# Probing a Minibinder Interface on a DUF4440 Protein

The target is a DUF4440 domain-containing protein from Burkholderiaceae; the sequence shown may be one domain of it. The binder is a minibinder of 66 residues.

Target sequence: MLKNASRHFSRAALFSALALSTASAFAGSSQADFRPRLDKIETSWKAQDADAVASVYSKDAIVTGQDSPDAAKGRAAVSAKVKELMAGARSTKISIYDTQVLSDRSALTWVTWDVEPKDSQEKPFSTKSLFVWKKVGNEWLIVADMYALGPMSAK

Starting design: MEEKELDEEQKFFTKQVLQQFKVLPDFDDEEAYQIISAMFEQSGFDDDELLEDLFKFRLKIKKKRS

Co-folded model of the target and the binder:
Amino acid sequence: MLKNASRHFSRAALFSALALSTASAFAGSSQADFRPRLDKIETSWKAQDADAVASVYSKDAIVTGQDSPDAAKGRAAVSAKVKELMAGARSTKISIYDTQVLSDRSALTWVTWDVEPKDSQEKPFSTKSLFVWKKVGNEWLIVADMYALGPMSAK
Amino acid sequence: MEEKELDEEQKFFTKQVLQQFKVLPDFDDEEAYQIISAMFEQSGFDDDELLEDLFKFRLKIKKKRS
């Protein structure tokens, strides 16, 4: 099968996955599934507990960013990166911009991080992440995080 | 000038995606395609050729003993 366009346009077969689109009637409940994990990140950040933040990430999670050439690879590296960021950041609030369910065990969320710096002379700022989630046992864990500067936008 | 910015941004973005490929083997081909597509959307890239090249590269890596 050499037709990329037919694979792209025979998304009619993927669009017969309209049953999956009707499952997207869970869009609000999908956000409810991830909100407690994001709440844990927020609470753990305010407590300045980098390991607790990293516990929302999987053992082999990969974090890449627009402003960093090197990925953080694995939960320990994520914890170390979070600890460095916490040195300047008192707290964060994470807002879900959108959710896409991939399967009963995998999903995407686009989020904005609103960061409160520790230095009161610094202005609050935003970053954004695409989180790739995988459900392991009963827990949703972030397996991939691609972040960039600035908030999610409606574009 | 804008073409040059897109080329440099494409190179940096490609490196980001390639680093993420260590987690993509845990996803089937359709899920991986949607994840790569989401990374393009997040970054504001509308480059179907680059997307397909990255997806083909992921299939090649997955086929190699991993």

The target site is mostly β-strand. Ile62, Leu102, Trp110, Leu130, Val132, Val143 and Met146 give it a greasy character, Thr64, Gln100 and Ser106 offer hydrogen bonds, and Asp98, Lys128 and Lys134 add charge. A loop from Gln66 to Lys73 borders it. The binder meets this surface with helix 1, helix 2 and Phe27, in the loop between them.

Structures and binding effects alike come from a computer model, not from experiments. Each variant is compared with the working design, the best so far. Mutations are always in the binder; the residues they contact are the target's.

## 1. Q19G + D26Y + E31T

What if three contact residues change at once? In helix 1, Gln19's side chain hydrogen-bonds to the backbone of Pro69 and Ala71, and Asp26's backbone bonds to Lys134. In helix 2, Glu31 packs against Leu102 and hydrogen-bonds to Ser103 and Ser106.

Result: Predicted affinity is far lower, and the working design stands. The model cannot place this variant confidently, so there are no new contacts to read. Glycine has no side chain to replace Gln19's bonds, a likely cost, though the three shares cannot be separated.

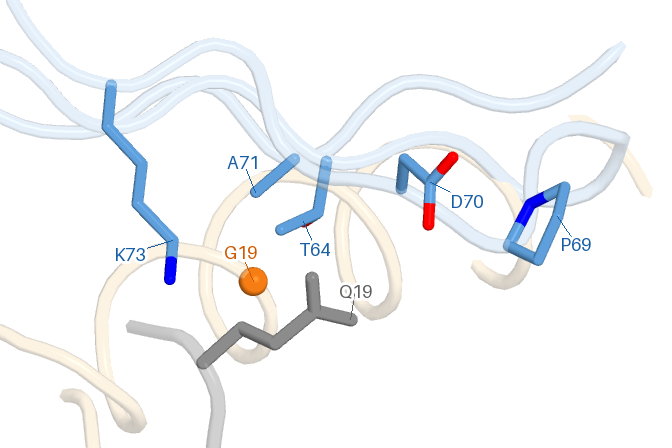
Close-up of Q19G laid onto the earlier design's pose, with the old side chain gray, the new one orange and target residues Thr64, Pro69, Asp70, Ala71 and Lys73 blue. Each close-up shows one of several predicted models, with close polar atoms joined by dashes; the text follows the consensus of the predictions, so the two can differ.

## 2. E41R

Can a reversed charge help at the edge of helix 2? Glu41 only grazes Trp110.

Result: Predicted affinity is about the same, so Glu41 stays. Arg41 packs against Asp98 and Trp110 and forms a salt bridge with Asp98, as opposite charges allow. Elsewhere, Gln16 loses its bond to the backbone of Ser68, which may offset the gain.

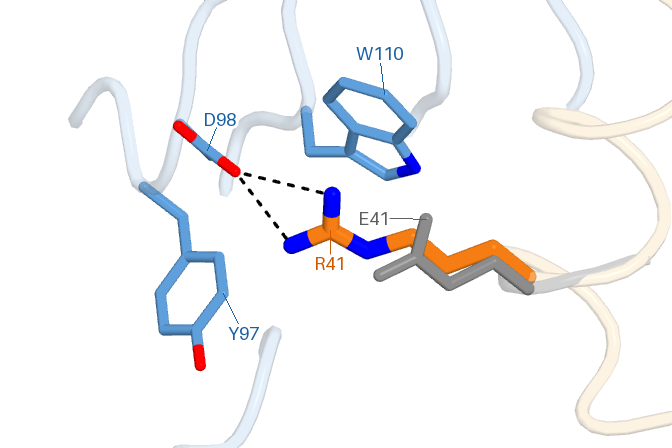
Close-up of E41R with target residues Tyr97, Asp98 and Trp110.

## 3. F27Y

What does one added hydroxyl do in the loop between the helices? Phe27 packs against Ser106, Val132, Lys134 and Val143.

Result: This single mutation makes predicted affinity far lower, and Phe27 is kept. No reliable pose emerges. The hydroxyl probably adds unwelcome polarity and bulk beside the two valines.

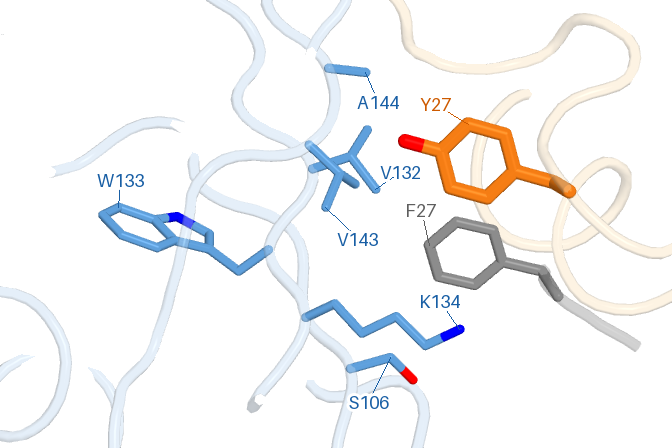
Close-up of F27Y laid onto the earlier design's pose, with target residues Ser106, Val132, Trp133, Lys134, Val143 and Ala144.

## 4. F27R + Y33W + Q42Y

How does the interface take a charge at position 27 and larger aromatics in helix 2? Phe27 has the contacts just described, Tyr33 lightly touches Arg11, and Gln42 packs against Trp110 and Leu130.

Result: The variant is set aside, with predicted affinity far lower and the binding pose uncertain. A charged arginine in place of Phe27 near Val132 and Val143 is a plausible problem, but the other two mutations may contribute.

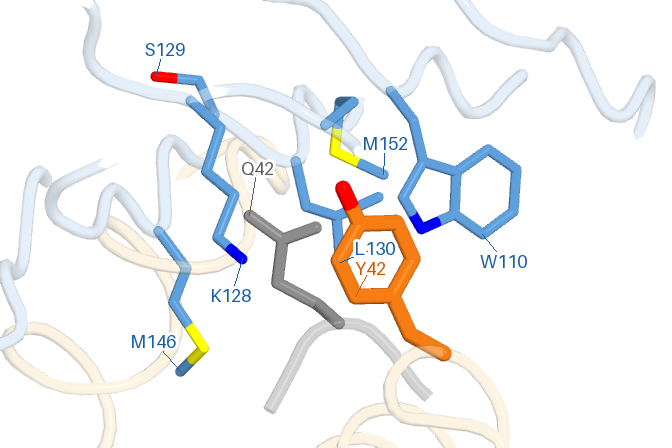
Close-up of Q42Y laid onto the earlier design's pose, with target residues Trp110, Lys128, Ser129, Leu130, Met146 and Met152.

## 5. Q16N + Q19M + D48R

Do helix 1's glutamines need their length and polarity? Gln16 packs against Thr64 and hydrogen-bonds to it and to the backbone of Gly65 and Ser68. Gln19 bonds to the backbone of Pro69 and Ala71. Asp48, in helix 3, has no steady contact.

Result: Predicted affinity is lower, so nothing is carried forward. Asn16 keeps the Thr64 packing and the Gly65 bond but loses the others. Met19 packs against Thr64, Asp70 and Ala71, yet nonpolar methionine cannot replace the lost hydrogen bonds, a likely part of the cost.

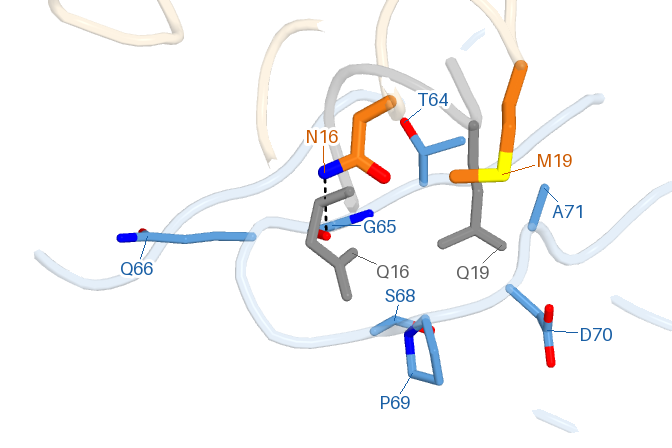
Close-up of Q19M and Q16N with target residues Thr64, Gly65, Gln66, Ser68, Pro69, Asp70 and Ala71.

## 6. Q16R + V17S + E31Q + E52R

What if helix 1 gains a positive charge while Glu31 loses its negative one? Gln16 and Glu31 have the contacts already described, Val17 grazes Met146, and Glu52 in helix 3 has no steady contact.

Result: The model gives far lower predicted affinity and no trustworthy pose, so the working design is unchanged. Arginine's bulk and charge may suit the Thr64 area poorly, but four mutations came together and none can be singled out.

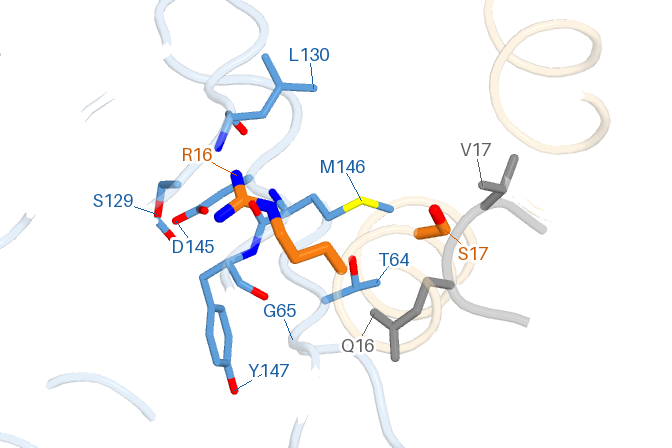
Close-up of Q16R and V17S laid onto the earlier design's pose, with target residues Thr64, Gly65, Lys128, Ser129, Leu130, Asp145, Met146 and Tyr147.

## 7. Q42L

Should position 42, in helix 2, be polar or greasy? Gln42 packs against Trp110 and Leu130.

Result: Predicted affinity is higher, and Leu42 joins the working design. It packs against Lys128, Ser129, Leu130, Met146 and Tyr147, while the neighboring Glu41 now packs against Trp110. Nonpolar leucine probably suits Leu130 and Met146 better, even though Gln16 loses hydrogen bonds to Thr64 and the backbone of Ser68.

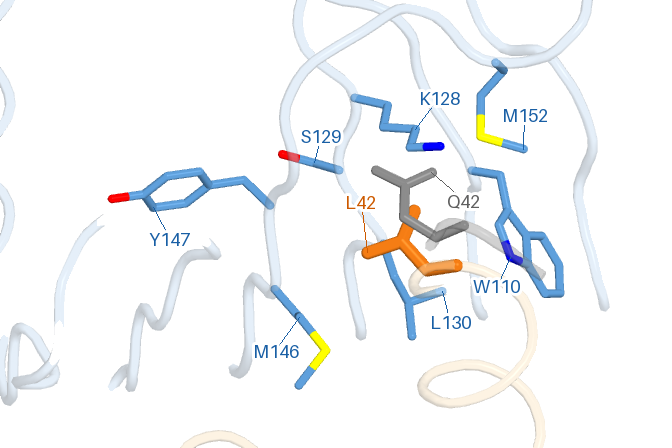
Close-up of Q42L with target residues Trp110, Lys128, Ser129, Leu130, Met146, Tyr147 and Met152.

## 8. Q16N + Q19M + V23H + Q34L

How much do the glutamines matter now? Gln16 bonds to the backbone of Gly65 and Gln66, and Gln19 to that of Pro69 and Ala71. Val23 lightly touches Ile62, Val143 and Ala144. In helix 2, Gln34 bonds to Gln100 and packs against Leu102.

Result: Far lower predicted affinity rules this variant out. Asn16 keeps only the Gly65 bond, Met19 packs against Thr64 and Ala71, His23 against Ile62 and Lys73, and Leu34 against Leu102. Methionine and leucine cannot replace the glutamines' hydrogen bonds, which may explain part of the loss.

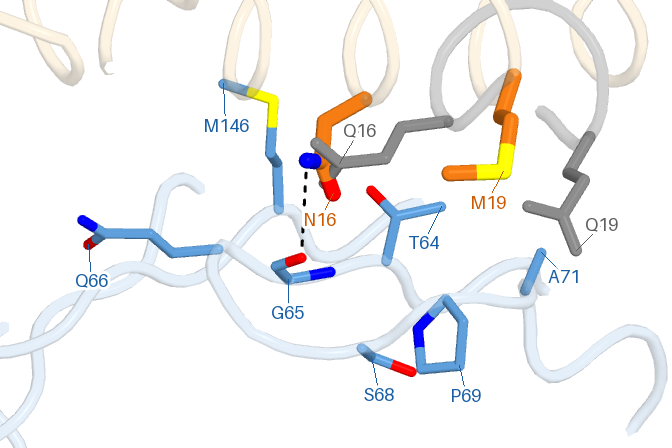
Close-up of Q16N and Q19M with target residues Thr64, Gly65, Gln66, Ser68, Pro69, Ala71 and Met146.

## 9. F13M + Q20K + V23I + F27Q

Can four residues around the helix 1 contact be exchanged together? Phe13 packs against Met146. Gln20 packs against Ile62 and Thr64 and hydrogen-bonds to Thr64 and the backbone of Asp145. Val23 and Phe27 touch the surface as before.

Result: No, by the model's estimate: predicted affinity is far lower, the pose is unclear, and all four original residues stay. Gln27 is polar and lacks an aromatic ring, a likely handicap near Val132 and Val143, though not an isolated one.

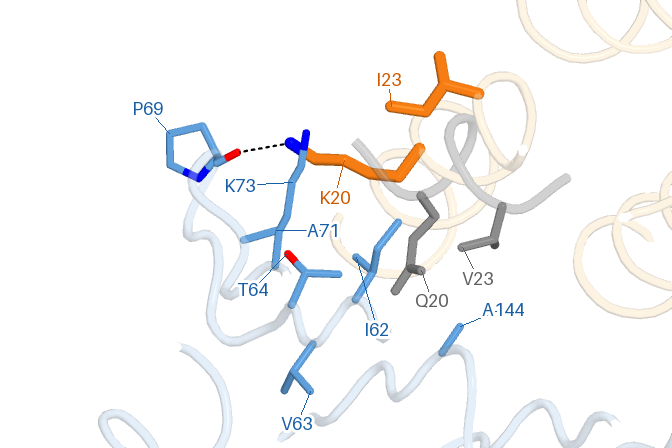
Close-up of Q20K and V23I with target residues Ile62, Val63, Thr64, Pro69, Ala71, Lys73 and Ala144.

## 10. F12W + Q20E + E41S + L42V

What follows from resizing both helices' contacts? Phe12 packs against Gln66, Ser68 and Pro69, Gln20 has its bonds to Thr64 and Asp145, Glu41 packs against Trp110, and Leu42 covers Lys128 through Leu130, Met146 and Tyr147.

Result: The working design remains, as predicted affinity is lower. Trp12 reaches only Gln66, Glu20 loses the Asp145 bond, and Ser41 merely brushes Trp110. Val42 gains Trp110 but loses Tyr147. The smaller side chains at 41 and 42 may cover the target less well.

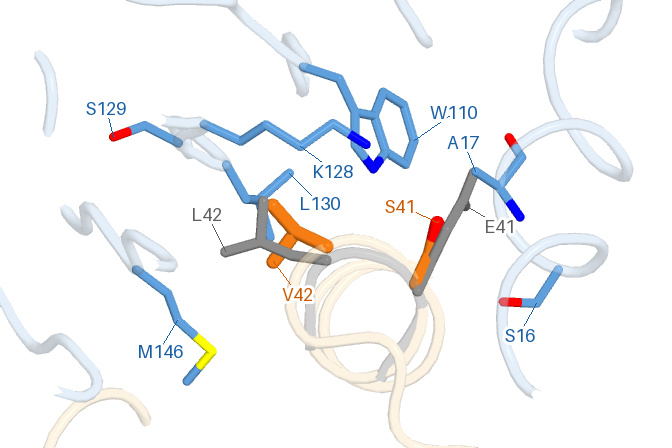
Close-up of L42V and E41S, the old binder laid onto the new pose, with target residues Ser16, Ala17, Trp110, Lys128, Ser129, Leu130 and Met146.

## 11. F13R + E31A + M39L + E41D

Which matters more here, charge or reach? Phe13 and Met39 both pack against Met146, Glu31 packs against Leu102 and bonds to Ser106, and Glu41 packs against Trp110.

Result: Predicted affinity is far lower, and none of the four is adopted. The binder sits differently, with only Leu39 still packing against Met146; the other three new residues have no steady contact. Alanine cannot make Glu31's hydrogen bond, one probable loss among several.

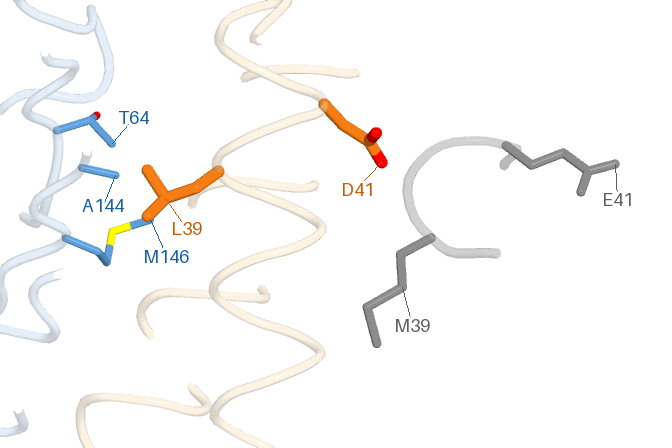
Close-up of M39L and E41D, the old binder laid onto the new pose, with target residues Thr64, Ala144 and Met146.

## 12. F13W + Q20R + K22S + L42M

Can longer or larger side chains serve at three contact positions? Phe13, Gln20 and Leu42 touch the target as before; Lys22 has no steady contact.

Result: The predicted affinity is far lower, so the variant is dropped. Trp13 packs against Met146 and Ala148, and Met42 against Trp110, Lys128, Leu130 and Met152. Arg20 still packs against Ile62 and Thr64 but makes none of Gln20's hydrogen bonds, a likely share of the cost.

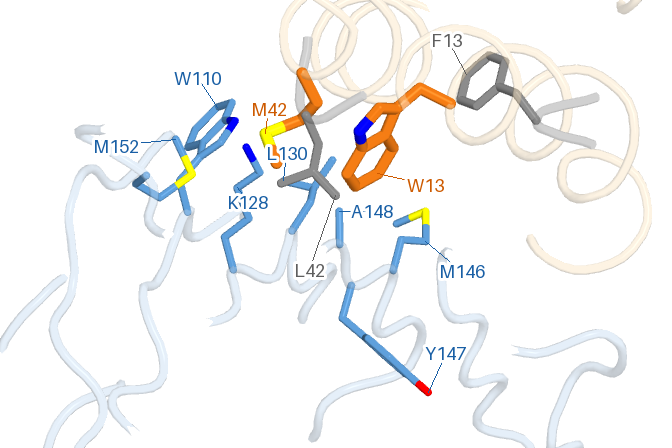
Close-up of L42M and F13W with target residues Trp110, Lys128, Leu130, Met146, Tyr147, Ala148 and Met152.

## 13. Q20N + D26P + I35L + E41R

What if E41R returns with three companions? Gln20 bonds to Thr64 and Asp145's backbone, Asp26's backbone bonds to Lys134, Ile35 packs against Leu102 and Val132, and Glu41 packs against Trp110.

Result: Far lower predicted affinity and an unsettled pose leave the working design as it was. Proline tends to disrupt helices, so D26P is a reasonable suspect, but not a proven one.

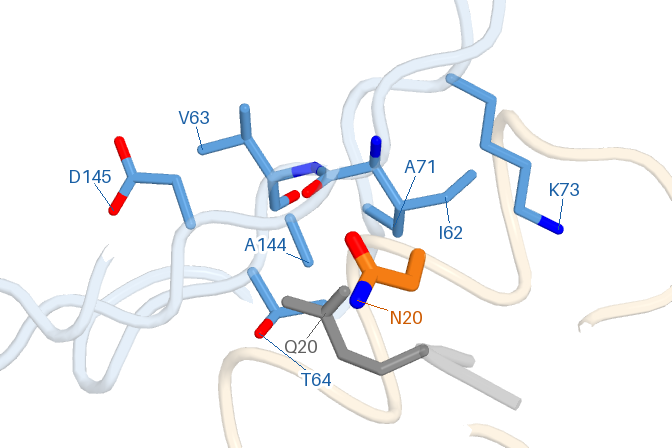
Close-up of Q20N laid onto the earlier design's pose, with target residues Ile62, Val63, Thr64, Ala71, Lys73, Ala144 and Asp145.

## 14. V17E + Q19M + E41Y + L42I

Does a reshaped leucine work beside three other changes? Val17 grazes Met146, Gln19 bonds to the loop backbone, Glu41 packs against Trp110, and Leu42 keeps its broad packing.

Result: The variant fails to advance: predicted affinity is far lower, with no dependable pose. Glu17 would put a charge near nonpolar Met146, which may hurt, but the combination hides each mutation's effect.

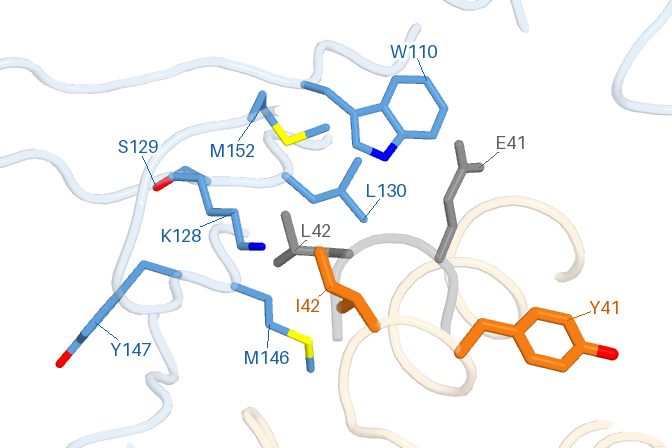
Close-up of L42I and E41Y laid onto the earlier design's pose, with target residues Trp110, Lys128, Ser129, Leu130, Met146, Tyr147 and Met152.

## 15. P25L + M39F + G44N

What does an aromatic ring do at position 39? Met39 packs against Met146. Pro25, late in helix 1, and Gly44, in the loop after helix 2, have no steady contact.

Result: Predicted affinity is higher, and all three mutations are carried forward. Phe39 packs against both Leu130 and Met146, Asn44 grazes Lys128, and Val23 now packs against Val143 and Ala144. The larger nonpolar ring probably helps, but its share is not isolated.

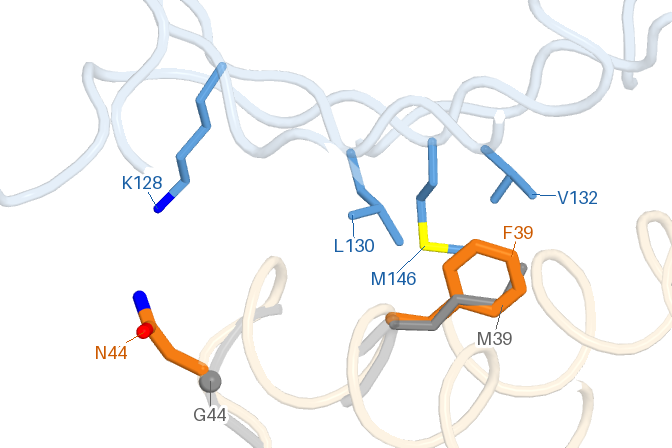
Close-up of M39F and G44N with target residues Lys128, Leu130, Val132 and Met146.

## 16. Q19M + F27W + A38M + L42I

Is there room for more bulk? Gln19 bonds to Pro69's backbone, Phe27 packs near Val132 and Val143, and Ala38 packs against Trp110 and Leu130. Leu42 adds a backbone hydrogen bond to Lys128 to its packing.

Result: The working design holds, since predicted affinity is far lower and the pose cannot be trusted. Larger side chains at 27 and 38 may crowd the surface, although the four effects are entangled.

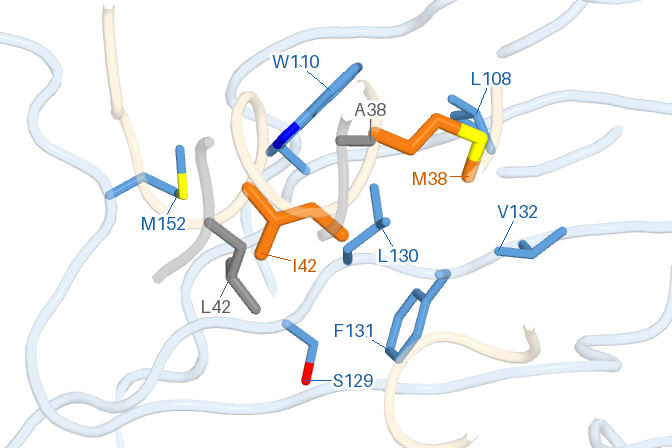
Close-up of L42I and A38M laid onto the earlier design's pose, with target residues Leu108, Trp110, Ser129, Leu130, Phe131, Val132 and Met152.

## 17. F13V + E41R + S43M + D53E

How does E41R fare in this company? Phe13 packs against Met146, Glu41 against Trp110, Ser43 in helix 2 grazes Met146, and Asp53 in helix 3 has no steady contact.

Result: Predicted affinity is higher, and all four mutations enter the working design. Arg41 packs against Asp98 and Trp110 and forms the Asp98 salt bridge. Val13 loses contact, while Met43 and Gln16 pack against Met146. Opposite charges at 41 and more nonpolar surface at 43 may both help.

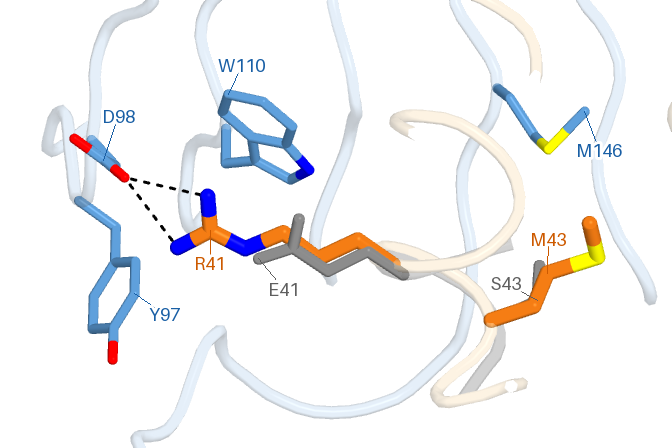
Close-up of E41R and S43M with target residues Tyr97, Asp98, Trp110 and Met146.

## 18. A38G + F57L + I61F

Does position 38 need its methyl group? Ala38 packs against Trp110 and Leu130; Phe57 and Ile61, in helix 3, have no steady contact.

Result: Predicted affinity is about the same, so Ala38, Phe57 and Ile61 remain. Gly38 loses the packing, but its backbone hydrogen-bonds to Trp110, which may compensate.

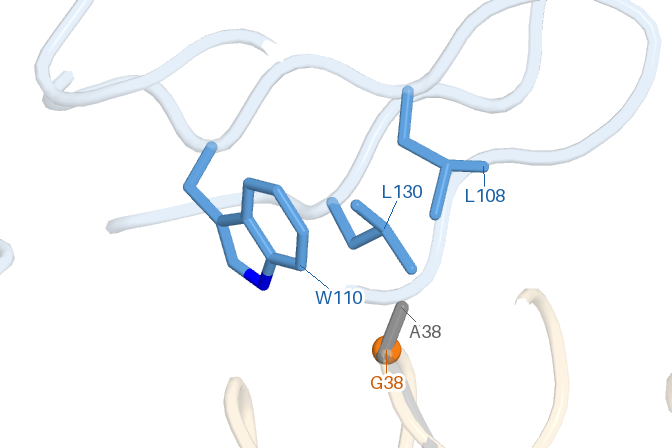
Close-up of A38G with target residues Leu108, Trp110 and Leu130.

## The final design

The best design is the variant from trial 17. It differs from the start by F13V, P25L, M39F, E41R, Q42L, S43M, G44N and D53E, and its predicted affinity is far higher.

Final sequence: MEEKELDEEQKFVTKQVLQQFKVLLDFDDEEAYQIISAFFRLMNFDDDELLEELFKFRLKIKKKRS

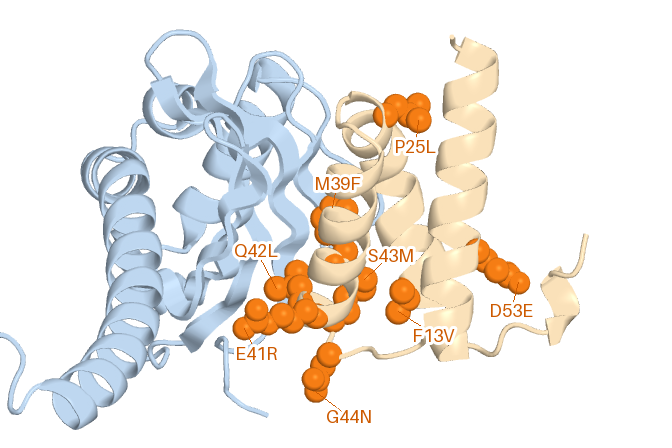
The whole final complex, with the target pale blue, the binder pale orange and the side chains that differ from the start shown as orange spheres.

## What this target wants from a binder

The predictions favor a nonpolar helix 2 face against Leu130 and Met146. Leucine at 42 has the clearest support, because Q42L was tried alone; valine, isoleucine and methionine there appeared only in losing combinations. Phenylalanine at 39 and methionine at 43 came with winning groups, so their own shares are uncertain.

Position 27 favors phenylalanine. Tyrosine alone was costly, and arginine, glutamine and tryptophan all sat in losing variants.

At the polar spots, side chains that hydrogen-bond look worth keeping: Gln19 for the loop backbone, Gln20 for Thr64 and the backbone of Ile62 and Asp145, Glu31 for Ser106, and Gln34 for Gln100. Every replacement tried there lost, but always in company. Arginine at 41 can pair with Asp98, though alone it brought no gain. Position 38 seems to tolerate a small residue, either alanine or glycine.

What to avoid, on these predictions, is polarity or extra bulk at 27, and trading the hydrogen-bonding glutamines of helix 1 for greasy side chains.